# Holding On to HPr: A Walk Along One Antibody Interface

The surface we look at today is one face of HPr, the small phosphocarrier protein of the bacterial sugar-uptake system, here from Eubacteriales. The antibody covers a patch where strands and helices meet, a mix of small polar residues, a few greasy ones, and charges of both signs. Everything I show, structures and outcomes alike, is computed and plausible, but nobody has checked it at the bench.

The target reads: MISRTVTVNNNYGLHARPATFFIQKANSYKSSIWVDKDERRVNAKSLLGVLSLGIEKGMEITLIADGEDESVALDGLAALIETGFNE

The starting antibody, heavy and light variable domains, reads: VH: QVQLVESGPEMRKPGESLKISCKTSGYSFKNYHIAWVRQLPGKGLQWMGIINLGESPARYHPSVQGHVTMSTDSSLTTAYLQWSSLKASDTGIYYCARLNTGKEKSNVLDSWGQGTLVTVSS VL: DIQLTQSPDSLAVSLGERATINCKSSQSLFYEPLNKNYLAWYQHKSGQPPKLLFFWASIRASGVSDRFSGSGSGTDFTLTIDNLQAEDVALYYCQHYLSSPKNFGQGTKLEIK

The predicted pose of the binder on its target:
Amino acid sequence: MISRTVTVNNNYGLHARPATFFIQKANSYKSSIWVDKDERRVNAKSLLGVLSLGIEKGMEITLIADGEDESVALDGLAALIETGFNE
Amino acid sequence: QVQLVESGPEMRKPGESLKISCKTSGYSFKNYHIAWVRQLPGKGLQWMGIINLGESPARYHPSVQGHVTMSTDSSLTTAYLQWSSLKASDTGIYYCARLNTGKEKSNVLDSWGQGTLVTVSS
Amino acid sequence: DIQLTQSPDSLAVSLGERATINCKSSQSLFYEPLNKNYLAWYQHKSGQPPKLLFFWASIRASGVSDRFSGSGSGTDFTLTIDNLQAEDVALYYCQHYLSSPKNFGQGTKLEIK
């Protein structure tokens, strides 16, 4: 199990299209993946879970991955956030 | 300024318990993990596993699963490696190392402790 | 689990010459979506902790001499030391970090001939 803290800097945060891209990317990995914000942890593969955190621009979140592909999962999701969801 | 300071050398008999420490300083522990790497006599470096200094459970290499316990104390910024019952085959040098999860050096061991010599003999 | 096999197990090279160490992975370490090879190299001198030399197969860590170079992709990787110096006598390890466990190669002992 490994984790990485990232700042969300895109205008919509993890809502709308960014949230869809995020959960689609998360679902491409075999690892269990979680998003932690303010001591609340949700399944990163669940759109409703991710939306429930209310992640807006400027917020800090922790990505957590546990499984065989945990390293690439964490790096891939962090890169998606850091590139502003390729937009 | 990143430092990992391990506890001193240990001598034990088979069946005894032992807890060694790795005190960290000079970085935020929330974003970093501590790996344990050992070198047994006549062998190379062996990955033992990883633990988050926060609260995440440890992940062990199968060869040490059930034999060692990794733990942390976040108030002391310290990671621990523990045996409840040592074997003579546990004799070796035990390193702690920071696993970086940052953007540029993700998943590499970029800072190492000096090593703890553990000697287990009848 | 991904296994790493280094070759040779040991080598002796004359001062000023080139040393070449190979690392072969049982599975590809290349992750196409990020265009990265999840391989690192370490130097382990007697009486010292291991030192990171390269990550992403070819990216030199801070403080590592430009006489060292890392190359390769997929399953085959190479560490090269040009103009060998006495201070380069050490054990050298490759390590993958694509998946768990993050195994090391068995190591290569480098000596002066």
């Amino acid at each position: 199990m490994i984790s990485r803290t990232v700042t969300v800097n895109n205008n919509y945060g993890l809502h709308a299209r960014p949230a869809t891209f995020f959960i689609q990317k998360a679902n491409s990995y075999k690892s269990s993946i979680w998003v932690d914000k303010d001591e609340r942890r949700v399944n990163a593969k669940s759109l409703l879970g991710v939306l429930s955190l209310g992640i807006e621009k400027g917020m800090e979140i922790t990505l957590i991955a546990d499984g065989e592909d945990e390293s690439v999962a964490l790096d891939g999701l962090a890169a998606l956030i850091e590139t502003g969801f390729n937009e | 300024q990143v430092q990992l300071v391990e506890s001193g050398p240990e001598m034990r008999k088979p069946g005894e318990s032992l807890k060694i420490s790795c005190k960290t300083s000079g970085y935020s522990f929330k974003n970093y993990h501590i790996a344990w790497v050992r070198q047994l006599p006549g062998k190379g470096l062996q990955w033992m596993g990883i633990i988050n200094l926060g609260e995440s459970p440890a992940r062990y290499h199968p060869s040490v699963q059930g034999h060692v316990t990794m733990s942390t104390d976040s108030s002391l910024t310290t990671a621990y490696l523990q045996w409840s019952s040592l074997k003579a085959s546990d004799t070796g040098i035990y390193y702690c190392a920071r696993l970086n999860t940052g953007k540029e050096k993700s998943n590499v061991l970029d800072s190492w402790g000096q090593g703890t010599l553990v000697t287990v003999s009848s | 689990d991904i296994q790493l096999t280094q070759s040779p197990d040991s080598l002796a090279v004359s001062l000023g010459e080139r040393a070449t160490i190979n690392c072969k992975s049982s599975q590809s370490l290349f992750y196409e979506p990020l265009n990265k090879n999840y391989l690192a190299w370490y130097q382990h001198k007697s009486g010292q902790p291991p030192k990171l030399l390269f990550f992403w197969a070819s990216i030199r860590a801070s403080g590592v001499s430009d006489r060292f170079s890392g190359s390769g992709s997929g399953t085959d990787f190479t560490l090269t030391i040009d103009n060998l110096q006495a201070e380069d006598v050490a054990l050298y390890y490759c390590q993958h970090y694509l998946s768990s466990p993050k195994n090391f190669g068995q190591g290569t002992k480098l000596e002066i001939k």

Numbers run sequentially along each chain. In the starting model, the heavy chain works the strand side: His33 and Thr101 meet the target's Ser3, Glu55 pairs with its Arg41, and Arg59 with its Asp66 and Glu70. The light chain covers the helix side, where Tyr31, Leu34 and Tyr38 lie near the target's Val72 and Asp75, and Lys102 pairs with Glu70. Each step edits the best design so far, which I call the template.

## Step 1: Light leucine 98 to tyrosine

The leucine 98 to tyrosine change, in the third light loop, seems to hurt in the model. Leucine only grazes the target's Glu68, Ser71 and Val72, while tyrosine settles against Val72. So the bigger aromatic side chain gains a contact and the design still drops. The contacts don't explain why. Leucine stays.

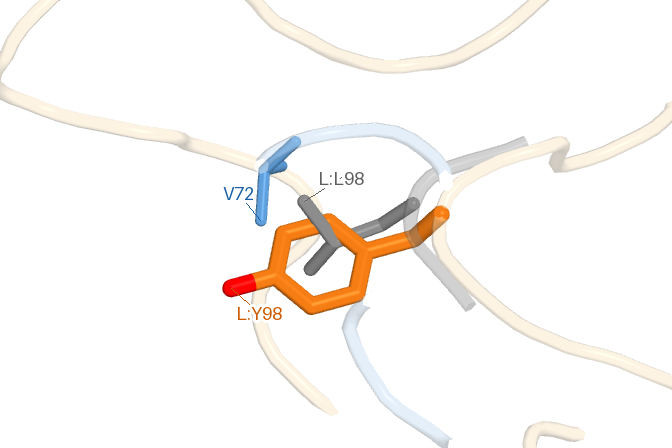
Close-up of light leucine 98 to tyrosine, old side chain gray, new one orange, with the target's Val72 in blue. These views use one predicted model apiece and draw its polar contacts as dashes; the discussion ignores those that don't recur across predictions.

## Step 2: Heavy threonine 101 to aspartate

Next we assess threonine 101 to aspartate, in the third heavy loop; the binder is predicted to underperform the template by a wide margin. The threonine side chain hydrogen-bonds to the backbone of the target's Ser3. Aspartate makes only glancing contact with Ser3 and Arg4, and heavy His33 loses its own hydrogen bond to Ser3. Leu34 of the light chain does pick up the target's Gly76, but the likely cost is the lost polar grip on Ser3. Threonine stays.

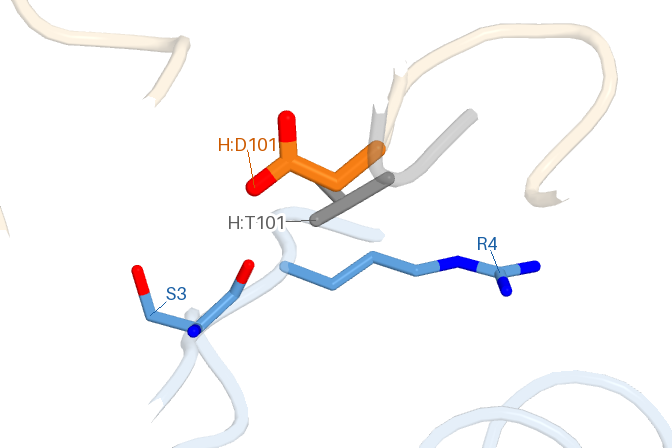
Close-up of heavy threonine 101 to aspartate, with the target's Ser3 and Arg4.

## Step 3: Light tyrosine 38 to proline

Tyrosine 38 to proline, in the first light loop, leaves the binder's predicted hold on the target much looser than the template's. The tyrosine lies against the target's Val72 and Asp75 and hydrogen-bonds to Asp75. With proline, the model can't settle on a reliable placement, so there are no new contacts to read. Proline has neither an aromatic ring nor a hydroxyl, which probably matters here. Tyrosine stays.

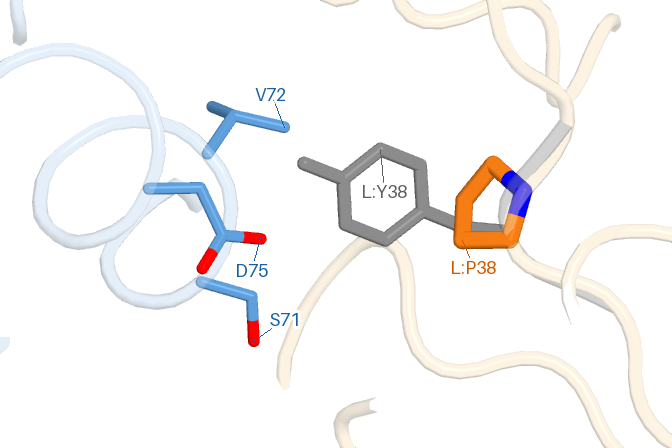
Light tyrosine 38 to proline, the variant laid onto the earlier design's pose, with the target's Ser71, Val72 and Asp75.

## Step 4: Heavy threonine 101 to serine

Back to heavy position 101, now with a much gentler edit. The threonine 101 to serine change seems to hurt, by the model's estimate, though less than aspartate did. Serine keeps a hydroxyl, yet the side-chain hydrogen bond to the backbone of the target's Ser3 is gone; the loop's own backbone bonds to Arg4 instead. Heavy His33 loses its hydrogen bond to Ser3, and light Lys102 its salt bridge with Glu70. Both replacements lose the threonine's bond to Ser3, which may be the common thread. Threonine stays again.

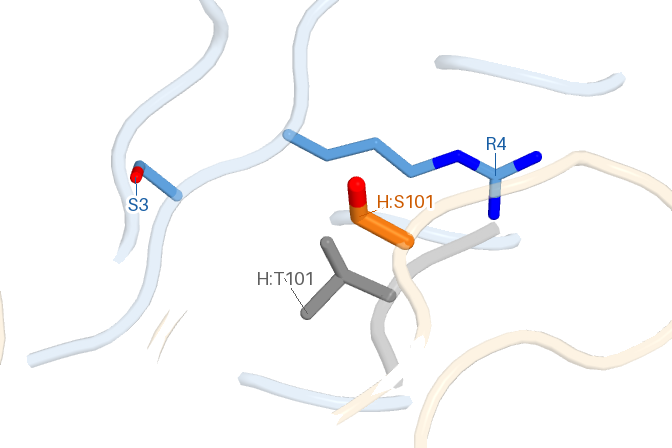
Close-up of heavy threonine 101 to serine, with the target's Ser3 and Arg4.

## Step 5: Light tyrosine 38 to aspartate

Now we assess tyrosine 38 to aspartate; the binder is predicted to fall far short of the template. We lose the same tyrosine contacts as before, to the target's Val72 and Asp75, and again the model finds no placement it can trust. Aspartate brings a negative charge to a spot beside the target's own Asp75, so repulsion may add to the loss of the ring. The template keeps its tyrosine.

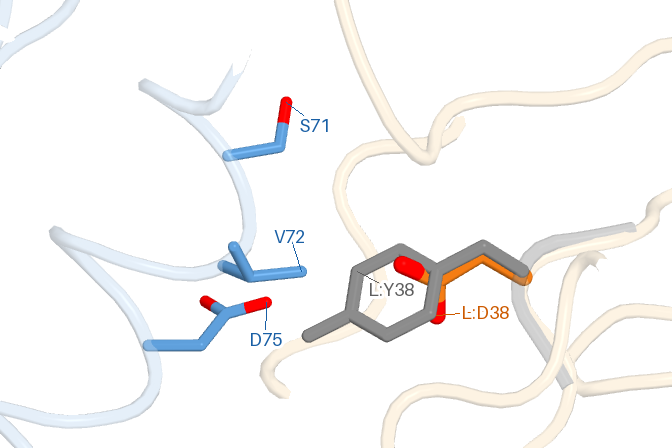
Light tyrosine 38 to aspartate, the variant laid onto the earlier design's pose, with the target's Ser71, Val72 and Asp75.

## Step 6: Heavy tyrosine 32 to isoleucine

Tyrosine 32 to isoleucine, in the first heavy loop, leaves the binder's hold on the target tighter than the template's, or so the model predicts. Neither side chain has a steady contact with the target. Elsewhere the traffic runs both ways: light Leu34 gains the target's Gly76 and light Lys102 a hydrogen bond to Ser71, while Lys102 loses its salt bridge with Glu70, heavy His33 its hydrogen bond to Ser3, and light Tyr97 its backbone bond to Ser71. That ledger doesn't explain the gain. Isoleucine 32 is carried forward into the new template.

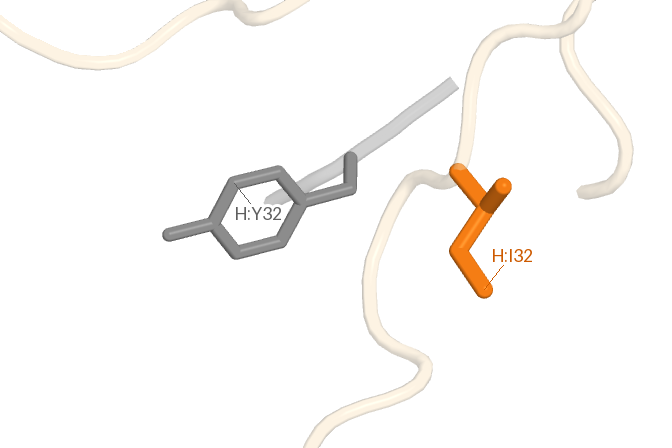
Close-up of heavy tyrosine 32 to isoleucine, with no target residue near enough to be drawn.

## Step 7: Heavy lysine 30 to aspartate

The lysine 30 to aspartate change, also in the first heavy loop, seems to do next to nothing in the prediction. This is a full reversal of charge, but neither the lysine nor the aspartate makes steady contact with the target. A charge that touches nothing probably has little to say. The template keeps lysine.

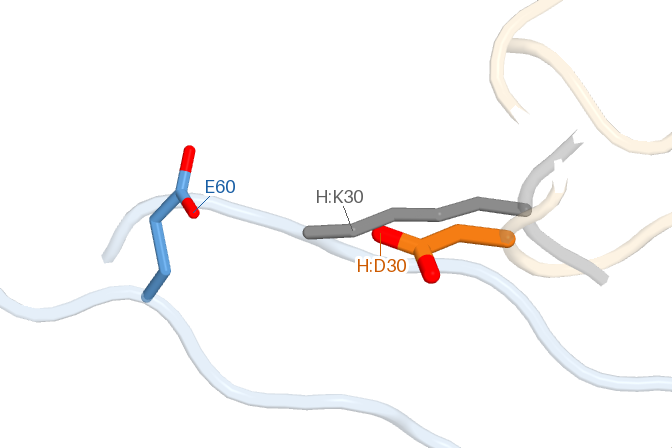
Close-up of heavy lysine 30 to aspartate, with the target's Glu60.

## Step 8: Light tyrosine 97 to tryptophan

We assess tyrosine 97 to tryptophan, in the third light loop; the binder is predicted to perform about like the template. Tyrosine just brushes the target's Ser71, while at tryptophan the backbone hydrogen-bonds to it. Heavy His33 regains its bond to Ser3 and light Tyr38 reaches Ser71, but heavy Arg59 gives up its salt bridge with Glu70. Gains and losses may simply offset each other. Tyrosine 97 stays.

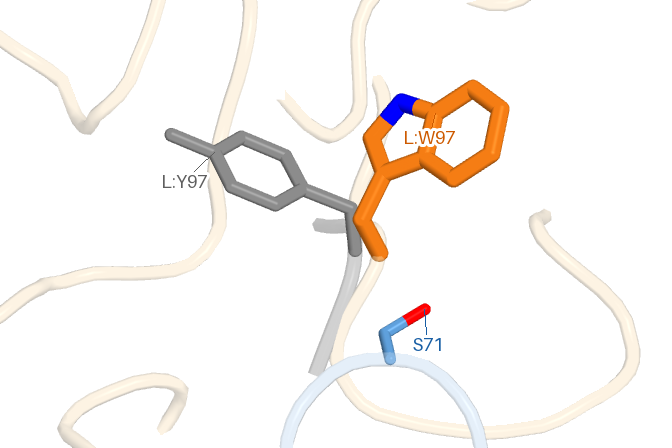
Close-up of light tyrosine 97 to tryptophan, with the target's Ser71.

## Step 9: Light lysine 102 to arginine

Lysine 102 to arginine, near the end of the third light loop, leaves the binder's predicted hold tighter than the template's. Lysine hydrogen-bonds to the target's Ser71. Arginine does that too, and adds a salt bridge with Glu70; opposite charges meeting here probably help. Nearby, heavy Thr101 now packs against Ile2, light Tyr38 against Ser71, and light Tyr97 regains its backbone bond to Ser71, while Leu34 lets go of Gly76. Arginine 102 joins isoleucine 32 in the template.

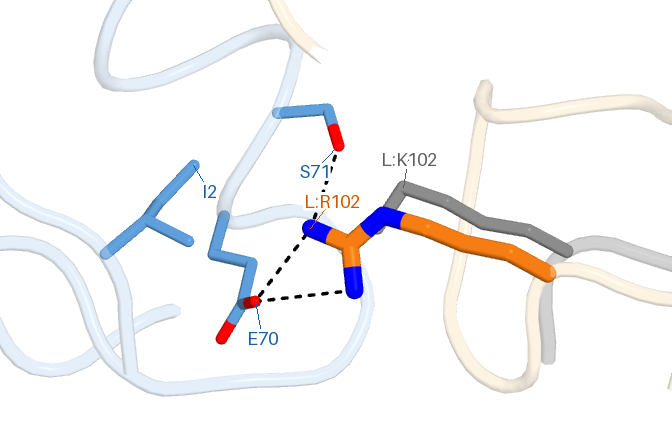
Close-up of light lysine 102 to arginine, with the target's Ile2, Glu70 and Ser71.

## Step 10: Light leucine 98 to tyrosine, again

The same edit as in our first step returns in a changed template. The leucine 98 to tyrosine change seems to hurt here too, and the predicted drop is now large. As before, tyrosine trades a light brush with the target for packing on Val72. This time heavy Thr101 loses Ile2 and heavy Asn107 loses Ser71. Those losses on the neighboring chain may be part of the price. Leucine stays.

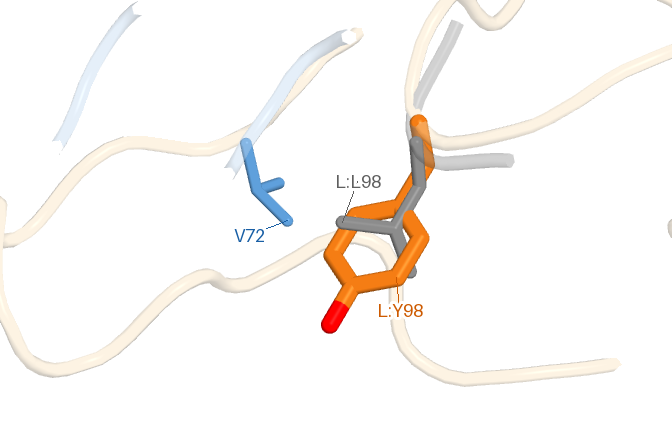
Close-up of light leucine 98 to tyrosine in the newer template, with the target's Val72.

## Step 11: Four edits together

Now heavy asparagine 100 to aspartate, heavy lysine 103 to serine, light leucine 98 to tyrosine and light serine 99 to leucine are assessed as a set; the binder is predicted to outperform the template. Tyrosine 98 again packs on the target's Val72, and leucine 99 packs on Asp69, where serine only skimmed Glu68. Heavy position 100 touches nothing before or after, and serine 103 drops lysine's contact with Glu82.

Heavy Lys30 now reaches Ser3, Thr5 and Thr62, while Asn31 loses a bond to Ser3, and Thr101 and Asn107 again lose Ile2 and Ser71. We have just seen tyrosine 98 fail alone in this same template, so its companions seem to make it tolerable, but nothing separates their shares. All four edits go forward.

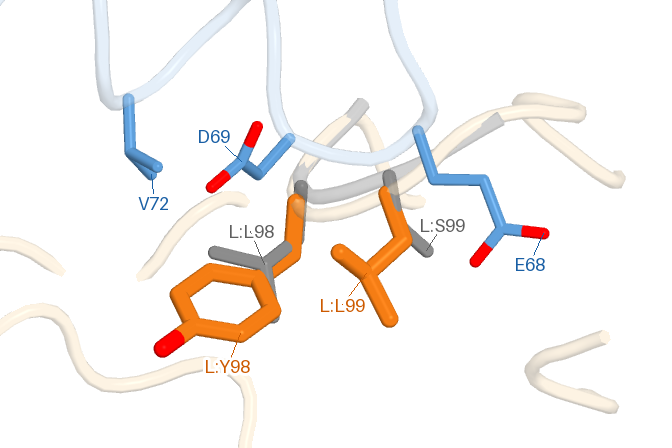
Close-up of light leucine 98 to tyrosine and serine 99 to leucine, with the target's Glu68, Asp69 and Val72.

## Step 12: Light leucine 34 to glycine

Leucine 34 to glycine, in the first light loop, leaves the binder's hold far looser than the template's, the model predicts. Leucine packs on the target's Asp75; glycine, with no side chain to offer, makes no steady contact. Light Tyr38 also stops packing on Ser71 and Asp75. The missing bulk probably costs both residues their footing. Leucine stays.

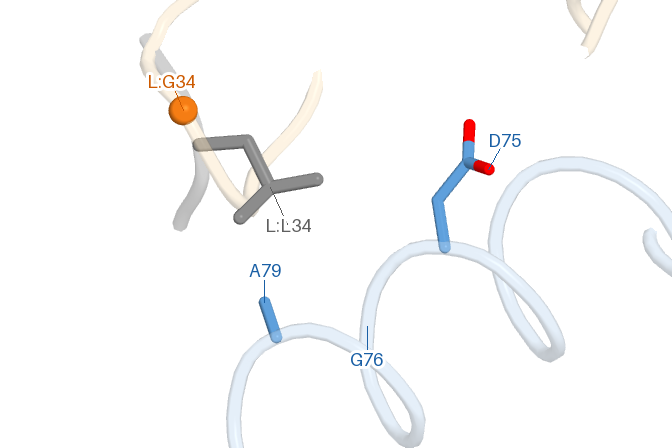
Close-up of light leucine 34 to glycine, with the target's Asp75, Gly76 and Ala79.

## Step 13: Four more edits together

Here come heavy asparagine 52 to tryptophan, heavy glutamate 55 to aspartate, light leucine 34 to serine and light tyrosine 98 to threonine. The combined change seems to hurt badly in the prediction. In the template, Asn52 hydrogen-bonds to the target's Ser3, Glu55 pairs with Arg41 despite sitting near the like-charged Asp36, Leu34 packs on Asp75, and Tyr98 on Val72. In the variant, none of the four has a placement we can trust. Losing bulk at position 34 may contribute, given the glycine result, but the blame can't be divided. None is kept.

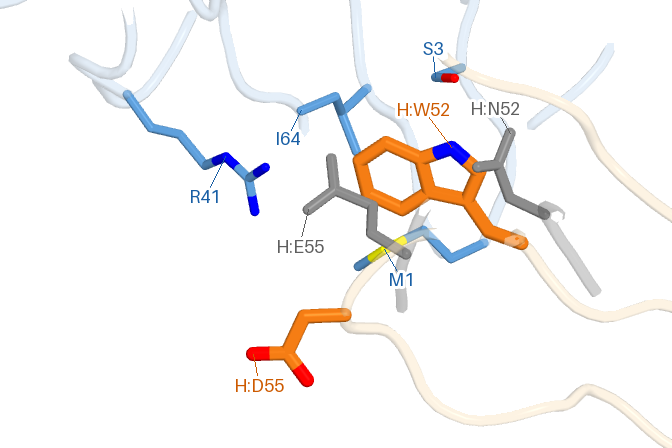
Close-up of heavy asparagine 52 to tryptophan and glutamate 55 to aspartate, with the target's Met1, Ser3, Arg41 and Ile64.

## Step 14: Light tyrosine 97 to phenylalanine

We assess tyrosine 97 to phenylalanine; the binder is predicted to perform much like the template. The backbone bond to the target's Ser71 is there before and after, and it needs no side-chain hydroxyl, which probably explains the calm. On the heavy chain, Lys30 loses Ser3, Thr5 and Thr62 while Asn31 gains Ser3 and Arg4. Tyrosine stays.

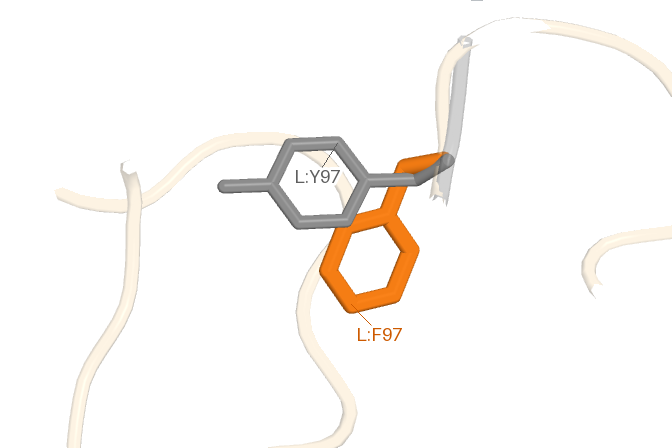
Close-up of light tyrosine 97 to phenylalanine, with no target residue near enough to be drawn.

## Step 15: Light arginine 102 to histidine

Arginine 102 to histidine leaves the binder's predicted hold on the target about as it was in the template. In this template arginine hydrogen-bonds to Ser71 but no longer shows the salt bridge with Glu70. Histidine merely grazes Ser71. Heavy Thr101 loses Leu74, light Tyr38 loses Ser71, and light Tyr97 loses its backbone bond there. On contacts alone we would expect a drop, so they don't explain the even result. Arginine stays.

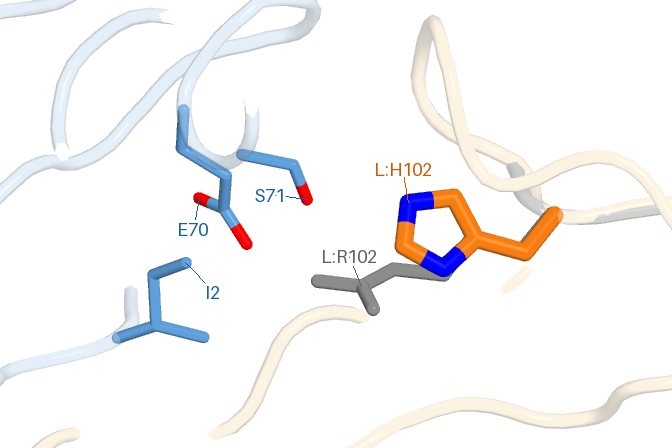
Close-up of light arginine 102 to histidine, with the target's Ile2, Glu70 and Ser71.

## Where We End Up

The best design is the template from step 11. It carries heavy isoleucine 32, aspartate 100 and serine 103, and light tyrosine 98, leucine 99 and arginine 102. It is predicted to be far better than the start: VH: QVQLVESGPEMRKPGESLKISCKTSGYSFKNIHIAWVRQLPGKGLQWMGIINLGESPARYHPSVQGHVTMSTDSSLTTAYLQWSSLKASDTGIYYCARLDTGSEKSNVLDSWGQGTLVTVSS VL: DIQLTQSPDSLAVSLGERATINCKSSQSLFYEPLNKNYLAWYQHKSGQPPKLLFFWASIRASGVSDRFSGSGSGTDFTLTIDNLQAEDVALYYCQHYYLSPRNFGQGTKLEIK

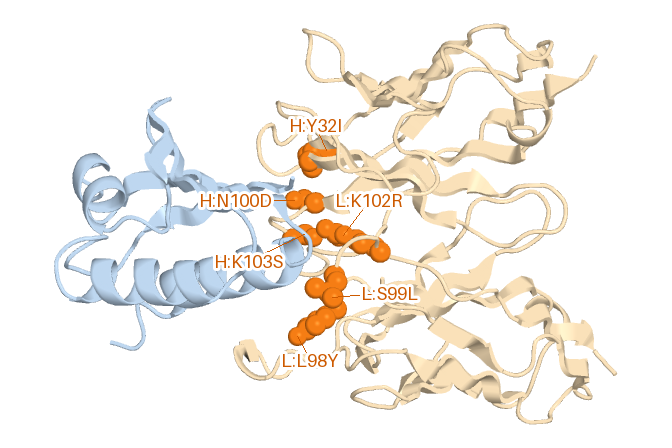
The whole final complex, target pale blue and binder pale orange, with the side chains that differ from the start as orange spheres.

## What This Target Wants from a Binder

On the helix side, the predictions favor a light-chain tyrosine at 38, with its ring on Val72 and its hydrogen bond to Asp75; proline and aspartate both fail there. Beside it, position 34 wants greasy bulk. Glycine fails alone, and serine fails in company.

On the strand side, heavy position 101 favors threonine, bonded to the backbone of Ser3. Even serine is a step down, and aspartate a bigger one. Heavy His33, Glu55 and Arg59 also hold contacts in the final model, to Ser3, Arg41 and the acidic pair Asp66 and Glu70, but no edit tests any of them alone.

Light position 102 is more forgiving. Arginine improves on lysine in one template, yet histidine matches arginine in a later one. Position 97 accepts any of the three aromatics tried, and heavy position 30 tolerates a charge reversal, at least in the template where it was tried.

Light position 98 is the one to treat with care: tyrosine hurts twice alone and succeeds only with three other edits. So avoid judging a residue by its new contact alone, avoid shrinking position 34, and avoid putting a negative charge beside Asp75. And heavy position 32 reminds us that an edit can be predicted to help without touching the target at all.